A methionine, whose flexible and greasy side chain is more often tucked inside a protein, lies within reach of a binder on one helix of parvalbumin, a small calcium-binding protein of jawed vertebrates. The site around it combines alanines, an arginine and a neighbouring polar loop.

Target sequence: MAITDFLAASDITSAINACQAKDSFSPKTFFATVGLSKKSPPEIEKVFRILDQDKSGFIEQDELQLFLQNFSKGARTLTAAETRAFMMAGDMDGDGKIGWEEFSNLVNSS

Starting nanobody: EVQLVESGGGLVQPGGSLTLSCAASGFKDRFLLWAWYRQAPGKKRELVAGIWHNHVTYYMDSVKGRFTISRDNAKNSVYLQMNSLRAEDTAVYYCAAVGNFHHASFYWGQGTLVTVSS

The structures and binding effects here were computed, so experiments might show something different. Residues are numbered sequentially along each chain, not by an antibody scheme.

In the starting model, binder L33, Y37 and F106 surrounded that methionine, target M88, while binder H53 and F101 hydrogen-bonded to target D23 in the loop. A script made each candidate by swapping binder residues in the parent sequence, the best design up to that point.

## Candidate 1: W52T and A104W

Together, W52T in CDR2 and A104W in CDR3 were predicted to weaken binding greatly. Binder W52 had rested against target S26, P27 and A85, and binder A104 against target A80 and A81. The candidate could not be placed reliably. Tryptophan may have been too large for the alanine's space, but the two swaps were not separated.

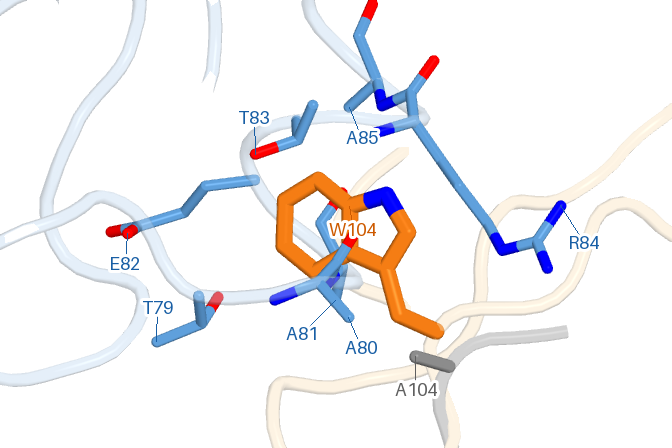
A104W laid onto the parent's pose beside target T79 to A85, with the old side chain gray, the new one orange and target residues blue. Each close-up shows one of several predicted models, with close polar atoms joined by dashes; the text counts only contacts that most of the models share.

## Candidate 2: N100M

The single CDR3 swap N100M underperformed in silico. Binder N100 had only grazed target D23 and A81, yet the methionine version had no dependable binding pose. Such light contacts did not explain the loss.

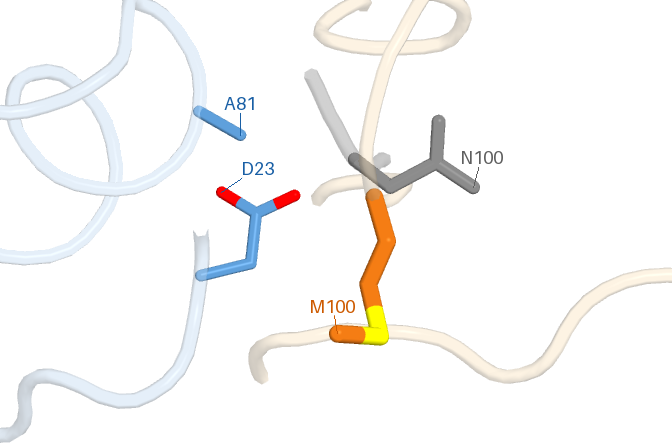
N100M beside target D23 and A81.

## Candidate 3: Y58N and Y59E

With Y58N and Y59E in CDR2, the modelled interaction stayed about the same, and neither swap was kept. Binder position 58 traded a glancing contact with target S109 for one with target A89, and position 59 had no lasting contact in either form. Neither tyrosine appeared to contribute much in this parent.

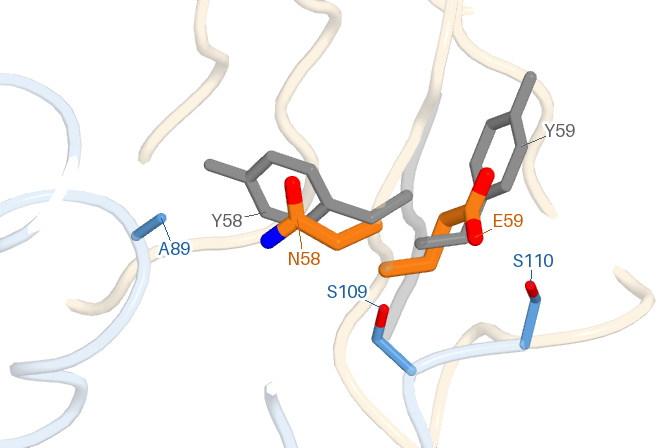
Y58N and Y59E near target A89, S109 and S110.

## Candidate 4: N100A and S105D

The CDR3 pair N100A and S105D made the modelled interaction much weaker. Binder N100 had brushed target D23 and A81, and binder S105 had brushed target R84. An aspartate might have paired with that arginine, but no reliable pose emerged, and the cause of the loss stayed unclear.

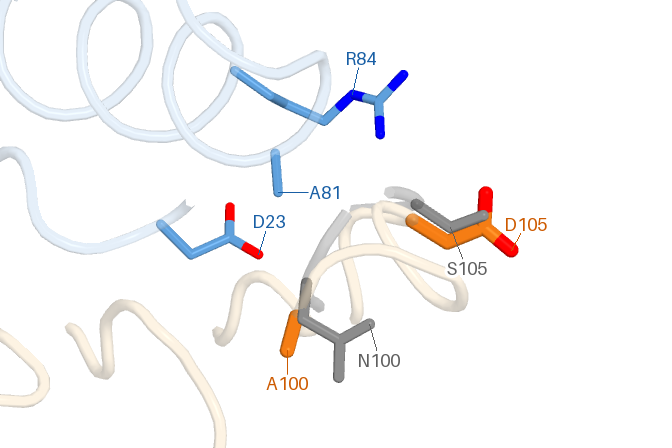
N100A and S105D with target D23, A81 and R84.

## Candidate 5: R30S and F106E

R30S in CDR1 with F106E in CDR3 was predicted to strengthen binding, and this candidate became the parent sequence. Binder F106 had lain against target M88. The glutamate kept that contact and added a salt bridge to target R84, a plausible source of the gain, although it was not tested alone.

Binder position 30 gave up a faint contact with target D23. Elsewhere, binder Y37 gained a hydrogen bond to the backbone of target M88, and binder H53 lost contact with target S24.

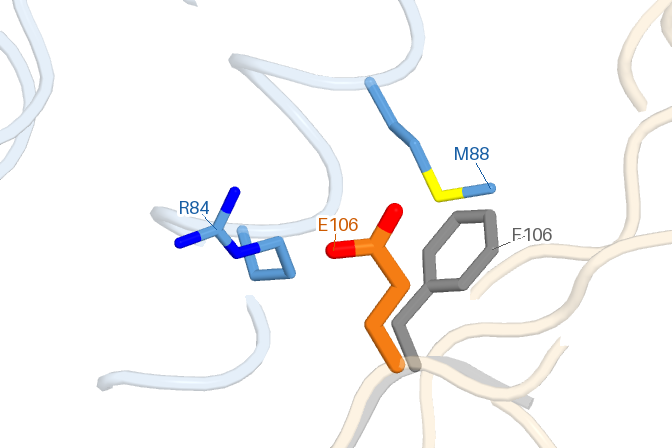
F106E beside target R84 and M88.

## Candidate 6: V98M and N100D

V98M and N100D, both in CDR3, underperformed the new parent by a wide margin in silico. Binder V98 had nestled among target A81, R84, A85 and M88, with binder N100 skimming target D23 and A81. No trustworthy pose remained. A longer side chain may have crowded the helix, or the added negative charge may have repelled target D23.

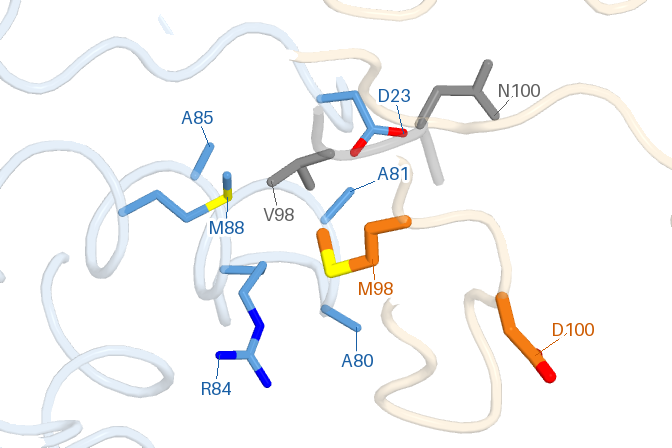
V98M and N100D with target D23, A81, R84, A85 and M88.

## Candidate 7: L33F and Y58F

The modelled interaction got stronger with L33F in CDR1 and Y58F in CDR2, and both were carried forward. In the parent, binder L33 touched only target A85, whereas phenylalanine also reached target M88. Aromatic rings generally pack well against methionine. Binder position 58, by now against target L106 and S109, kept both contacts without its hydroxyl.

Either swap could have improved the nonpolar fit. The gain came even though binder L32 and V98 lost contact with target A85 and binder Y37 lost its hydrogen bond.

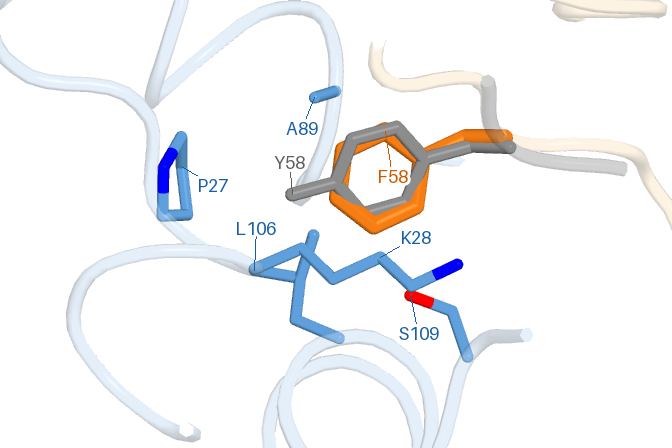
Y58F among target P27, K28, A89, L106 and S109.

## Candidate 8: V98N and E106W

Combining V98N and E106W in CDR3 was predicted to weaken binding sharply. Binder V98 had contacted target A81, R84 and M88, and binder E106 had supplied the salt bridge to target R84. The candidate found no convincing pose. A polar amide in a largely nonpolar spot and a bulky ring replacing the glutamate were both possible causes.

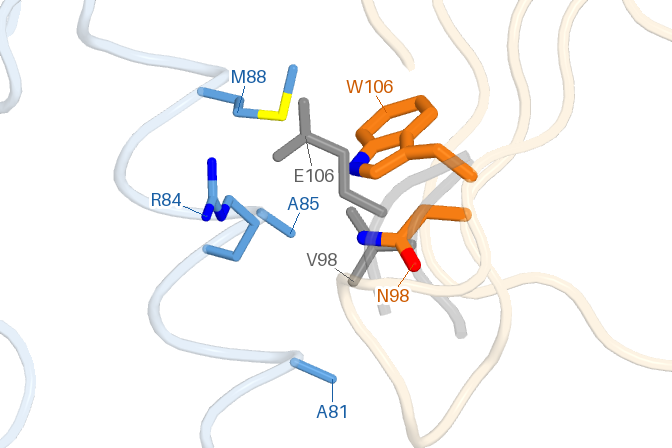
V98N and E106W with target A81, R84, A85 and M88.

## Candidate 9: A104G

On its own, A104G made the modelled interaction weaker. Binder A104 had sat against target A80 and A81, while glycine held no steady contact. Binder H53 and F101 also lost their hydrogen bonds to target D23, and F101 left target K22. Removing one methyl group may have loosened CDR3 in this parent, with effects beyond the swapped position.

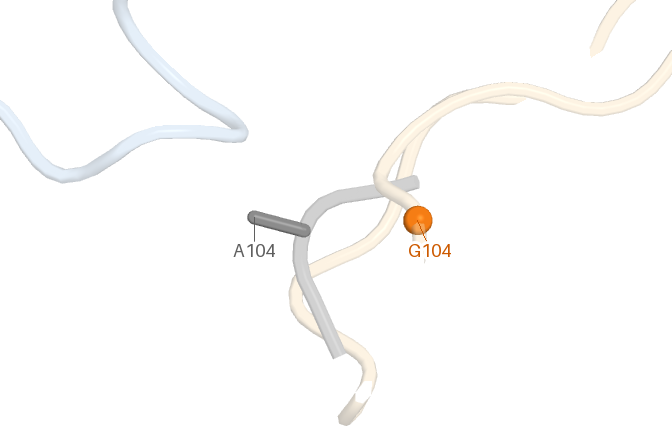
A104G, with the old binder laid onto the new pose and no target residue close enough to draw.

## Candidate 10: G99W and E106Q

The CDR3 swaps G99W and E106Q strongly underperformed in silico. Glutamine still touched target R84 and M88 but, being neutral, formed no salt bridge. Tryptophan, like glycine before it, scarcely reached target A81.

Binder F101 lost its hold on target K22 and D23, and new hydrogen bonds from binder Y37 and N100 did not compensate. The added bulk may have displaced the loop, though the lost charge could also have mattered.

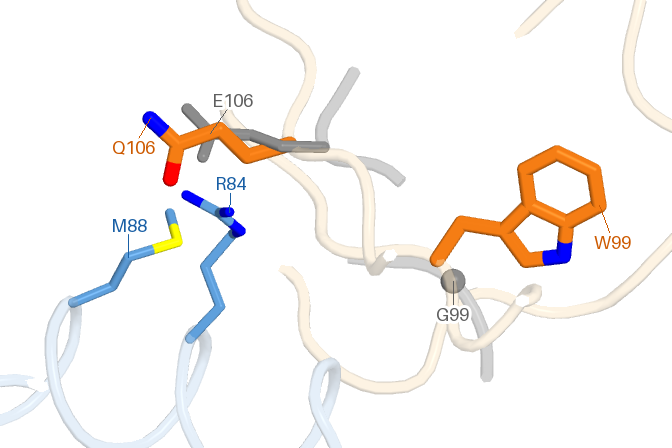
E106Q and G99W with target R84 and M88.

## Candidate 11: V56T

V56T in CDR2 outperformed the parent sequence in silico and was kept. Both valine and threonine lay against target K28, so the contacts did not explain the gain. Threonine has nearly the shape of valine, with a hydroxyl replacing one methyl, and may have better suited this polar edge of the site.

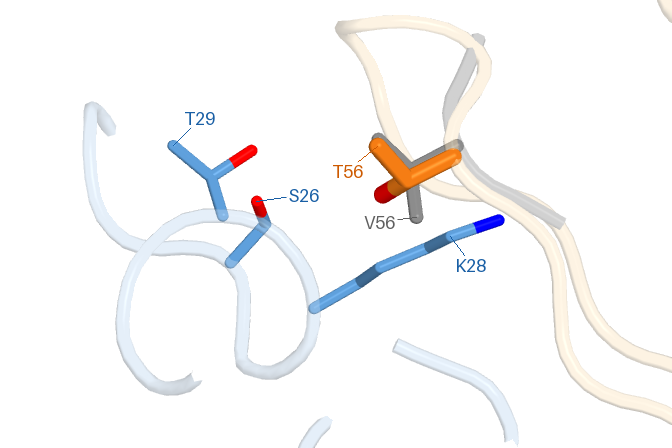
V56T beside target S26, K28 and T29.

## Candidate 12: F58Y and F101D

F58Y in CDR2 with F101D in CDR3 was predicted to weaken binding. The restored tyrosine kept target S109 but exchanged target L106 for M92. Binder F101 had covered target K22, D23 and T79, whereas aspartate made no lasting contact, and binder H53 lost its hydrogen bond as well. Replacing a ring with an acid near target D23 seemed the likelier cause, but it was not isolated.

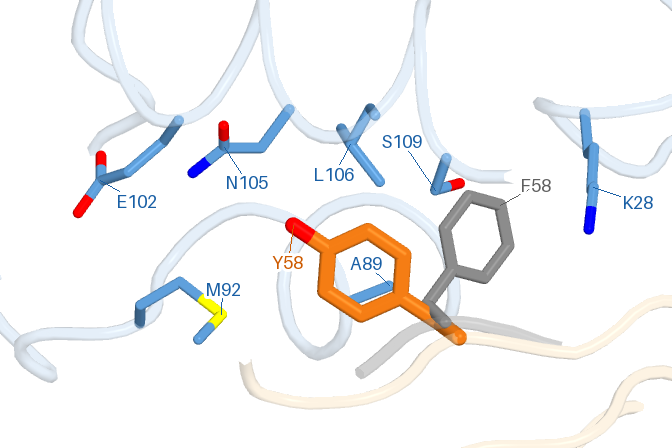
F58Y with nearby target residues, including M92, L106 and S109.

## Candidate 13: H102E

H102E in CDR3 left predicted binding essentially unchanged and was not kept. Neither histidine nor glutamate steadily touched the target, which probably explained the tolerance for a new charge.

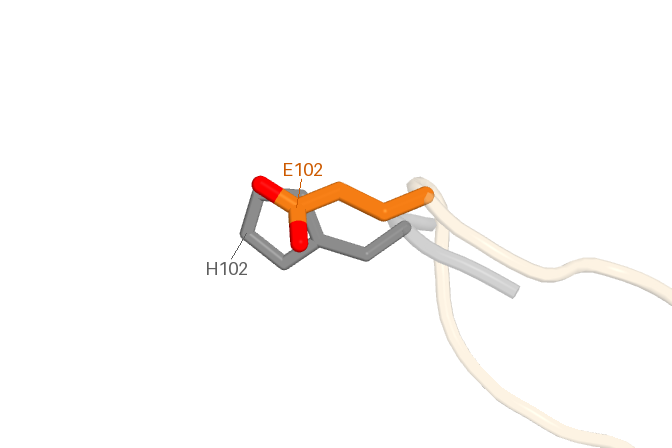
H102E, with no target residue near enough to draw.

## Candidate 14: W52F and A104G

W52F with A104G performed on a par with the parent in silico, and the parent stayed. Phenylalanine retained the tryptophan's contacts with target S26 and P27 and added target A85 and A89. Glycine merely grazed target A81, and binder F101 lost packing against target D23 and T79. Since A104G alone had been unfavourable in an earlier parent, the smaller ring may have offset its cost.

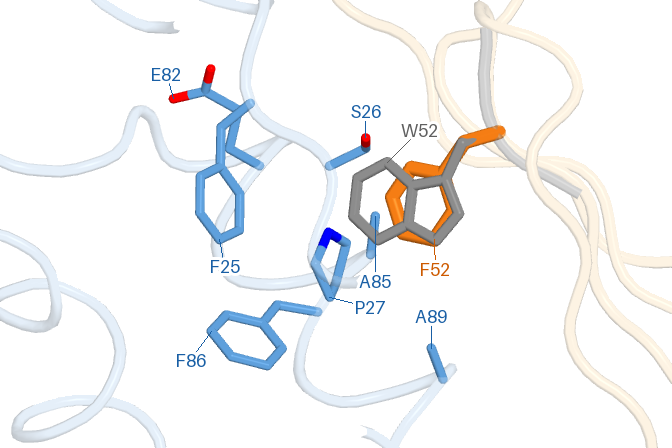
W52F among target residues including S26, P27, A85 and A89.

## Candidate 15: A96W and A104V

The modelled interaction got weaker with A96W and A104V in CDR3. Binder A96 had hardly reached target M88. Tryptophan pressed against target R84 and M88, but binder F33 and V98 both lost that methionine, suggesting that the new ring displaced existing packing. Valine at binder position 104 kept target A80 and lost target A81.

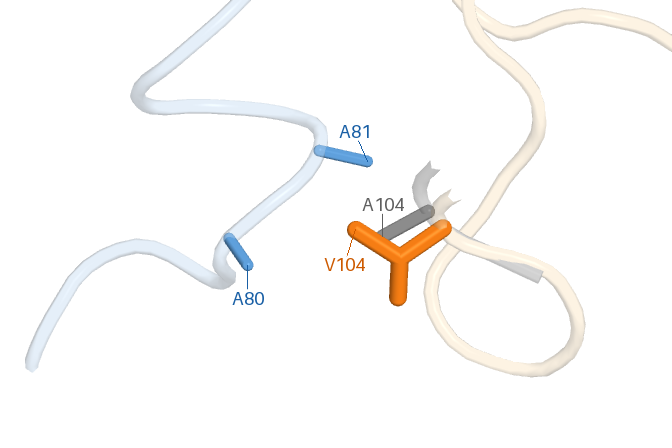
A104V beside target A80 and A81.

## Candidate 16: N54T and G99L

N54T in CDR2 and G99L in CDR3 were predicted to weaken binding severely. Binder N54 had hydrogen-bonded to target S26 and T29, and threonine kept only the first bond. Leucine added nothing to the glycine's faint contact with target A81, while binder F101 again came away from target K22 and D23. The resemblance to candidate 10 suggested that bulk at binder position 99 distorted CDR3, though neither candidate tested it alone.

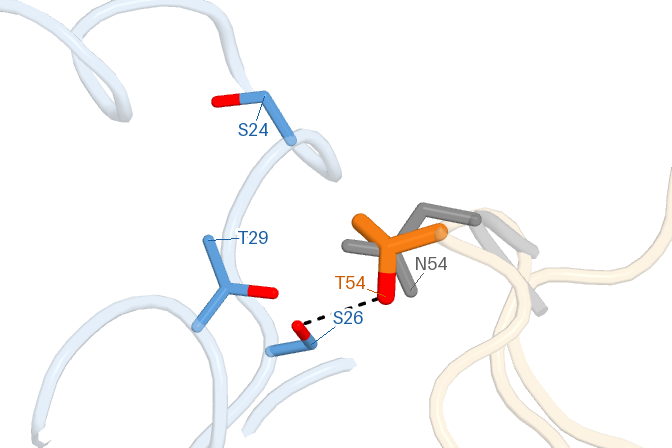
N54T beside target S24, S26 and T29.

## Candidate 17: T57R and E106R

T57R in CDR2 and E106R in CDR3 made little difference to predicted binding and were not adopted. Binder position 57 stayed at the fringe of target K28 and S109. Binder R106 lost the salt bridge but lay against target R84 and M88, while binder A104 gained a backbone hydrogen bond to target R84 and binder V98 regained target A85. These contacts may have compensated, so the salt bridge did not appear indispensable.

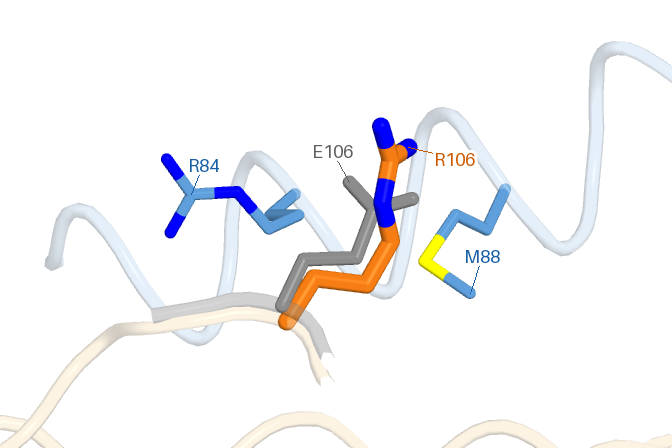
E106R beside target R84 and M88.

## Candidate 18: A104V

A104V alone roughly matched the parent in silico and was not retained. Valine again touched target A80 without reaching target A81. This tolerance pointed to A96W, alone or in combination, as the liability in candidate 15.

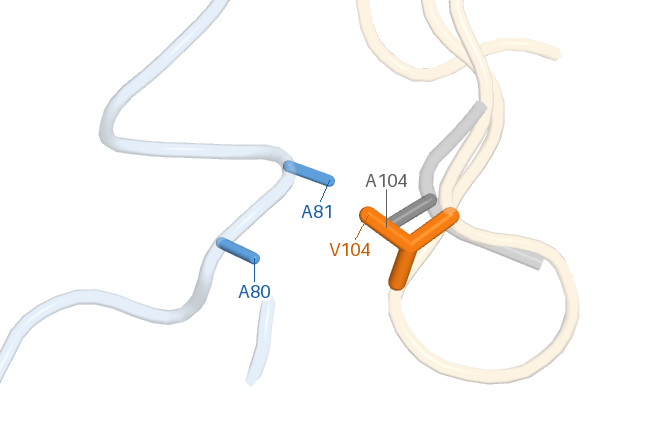
A104V next to target A80 and A81.

## Candidate 19: W52D and N100A

With W52D and N100A, the modelled interaction held about level, and the parent sequence stood. Aspartate replaced the ring's packing on target S26 and P27 with a hydrogen bond to S26, and alanine settled against target D23. Binder H53 and N54 each lost a hydrogen bond, while binder T57 gained one to target K28. The trades apparently balanced, so neither binder W52 nor N100 seemed strictly required.

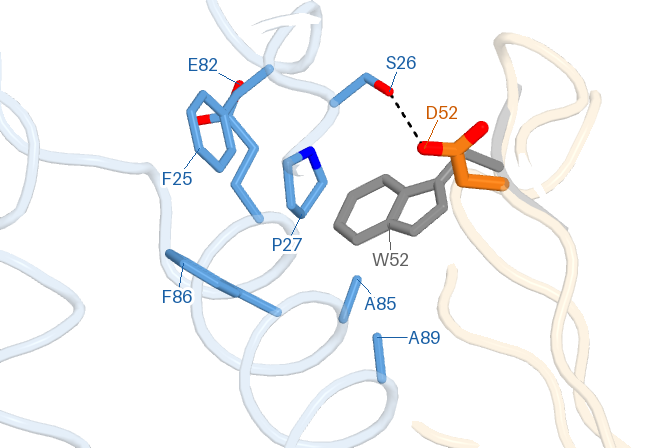
W52D among target residues including F25, S26, P27 and A85.

## The final design

Candidate 11 was the best design overall, carrying R30S, L33F, V56T, Y58F and F106E. It far outperformed the starting nanobody in silico, although its interface was predicted with only moderate confidence.

Final sequence: EVQLVESGGGLVQPGGSLTLSCAASGFKDSFLFWAWYRQAPGKKRELVAGIWHNHTTFYMDSVKGRFTISRDNAKNSVYLQMNSLRAEDTAVYYCAAVGNFHHASEYWGQGTLVTVSS

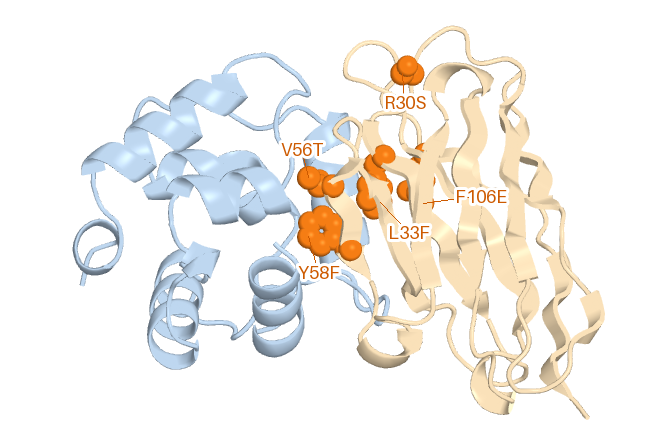
The final complex, with the target pale blue, the binder pale orange and side chains that differ from the start as orange spheres.

## What the target wants from a binder

Along the target helix from A80 to A89, the predictions favoured close nonpolar packing: binder L32 and a compact V98 near target A81, aromatic F33 and Y37 around target M88, and alanine or valine at binder position 104. Glutamate at binder position 106 suited both target R84 and M88, although arginine was tolerated in one pairing. Binder F58 extended the packing to target L106.

At the target's polar loop, they favoured hydrogen bonds from binder H53 and N54, an aromatic F101 over target K22 and D23, and threonine at binder position 56, the only gain traced to a single swap. Binder positions 52, 59 and 102 accepted quite different side chains in at least some candidates.

The predictions argued against methionine at binder position 100 and, without a compensating change, glycine at 104. With less certainty, since the swaps came in pairs, they also disfavoured bulky residues at binder positions 96, 99 and 104, a longer or polar residue at 98, and an acid at 101.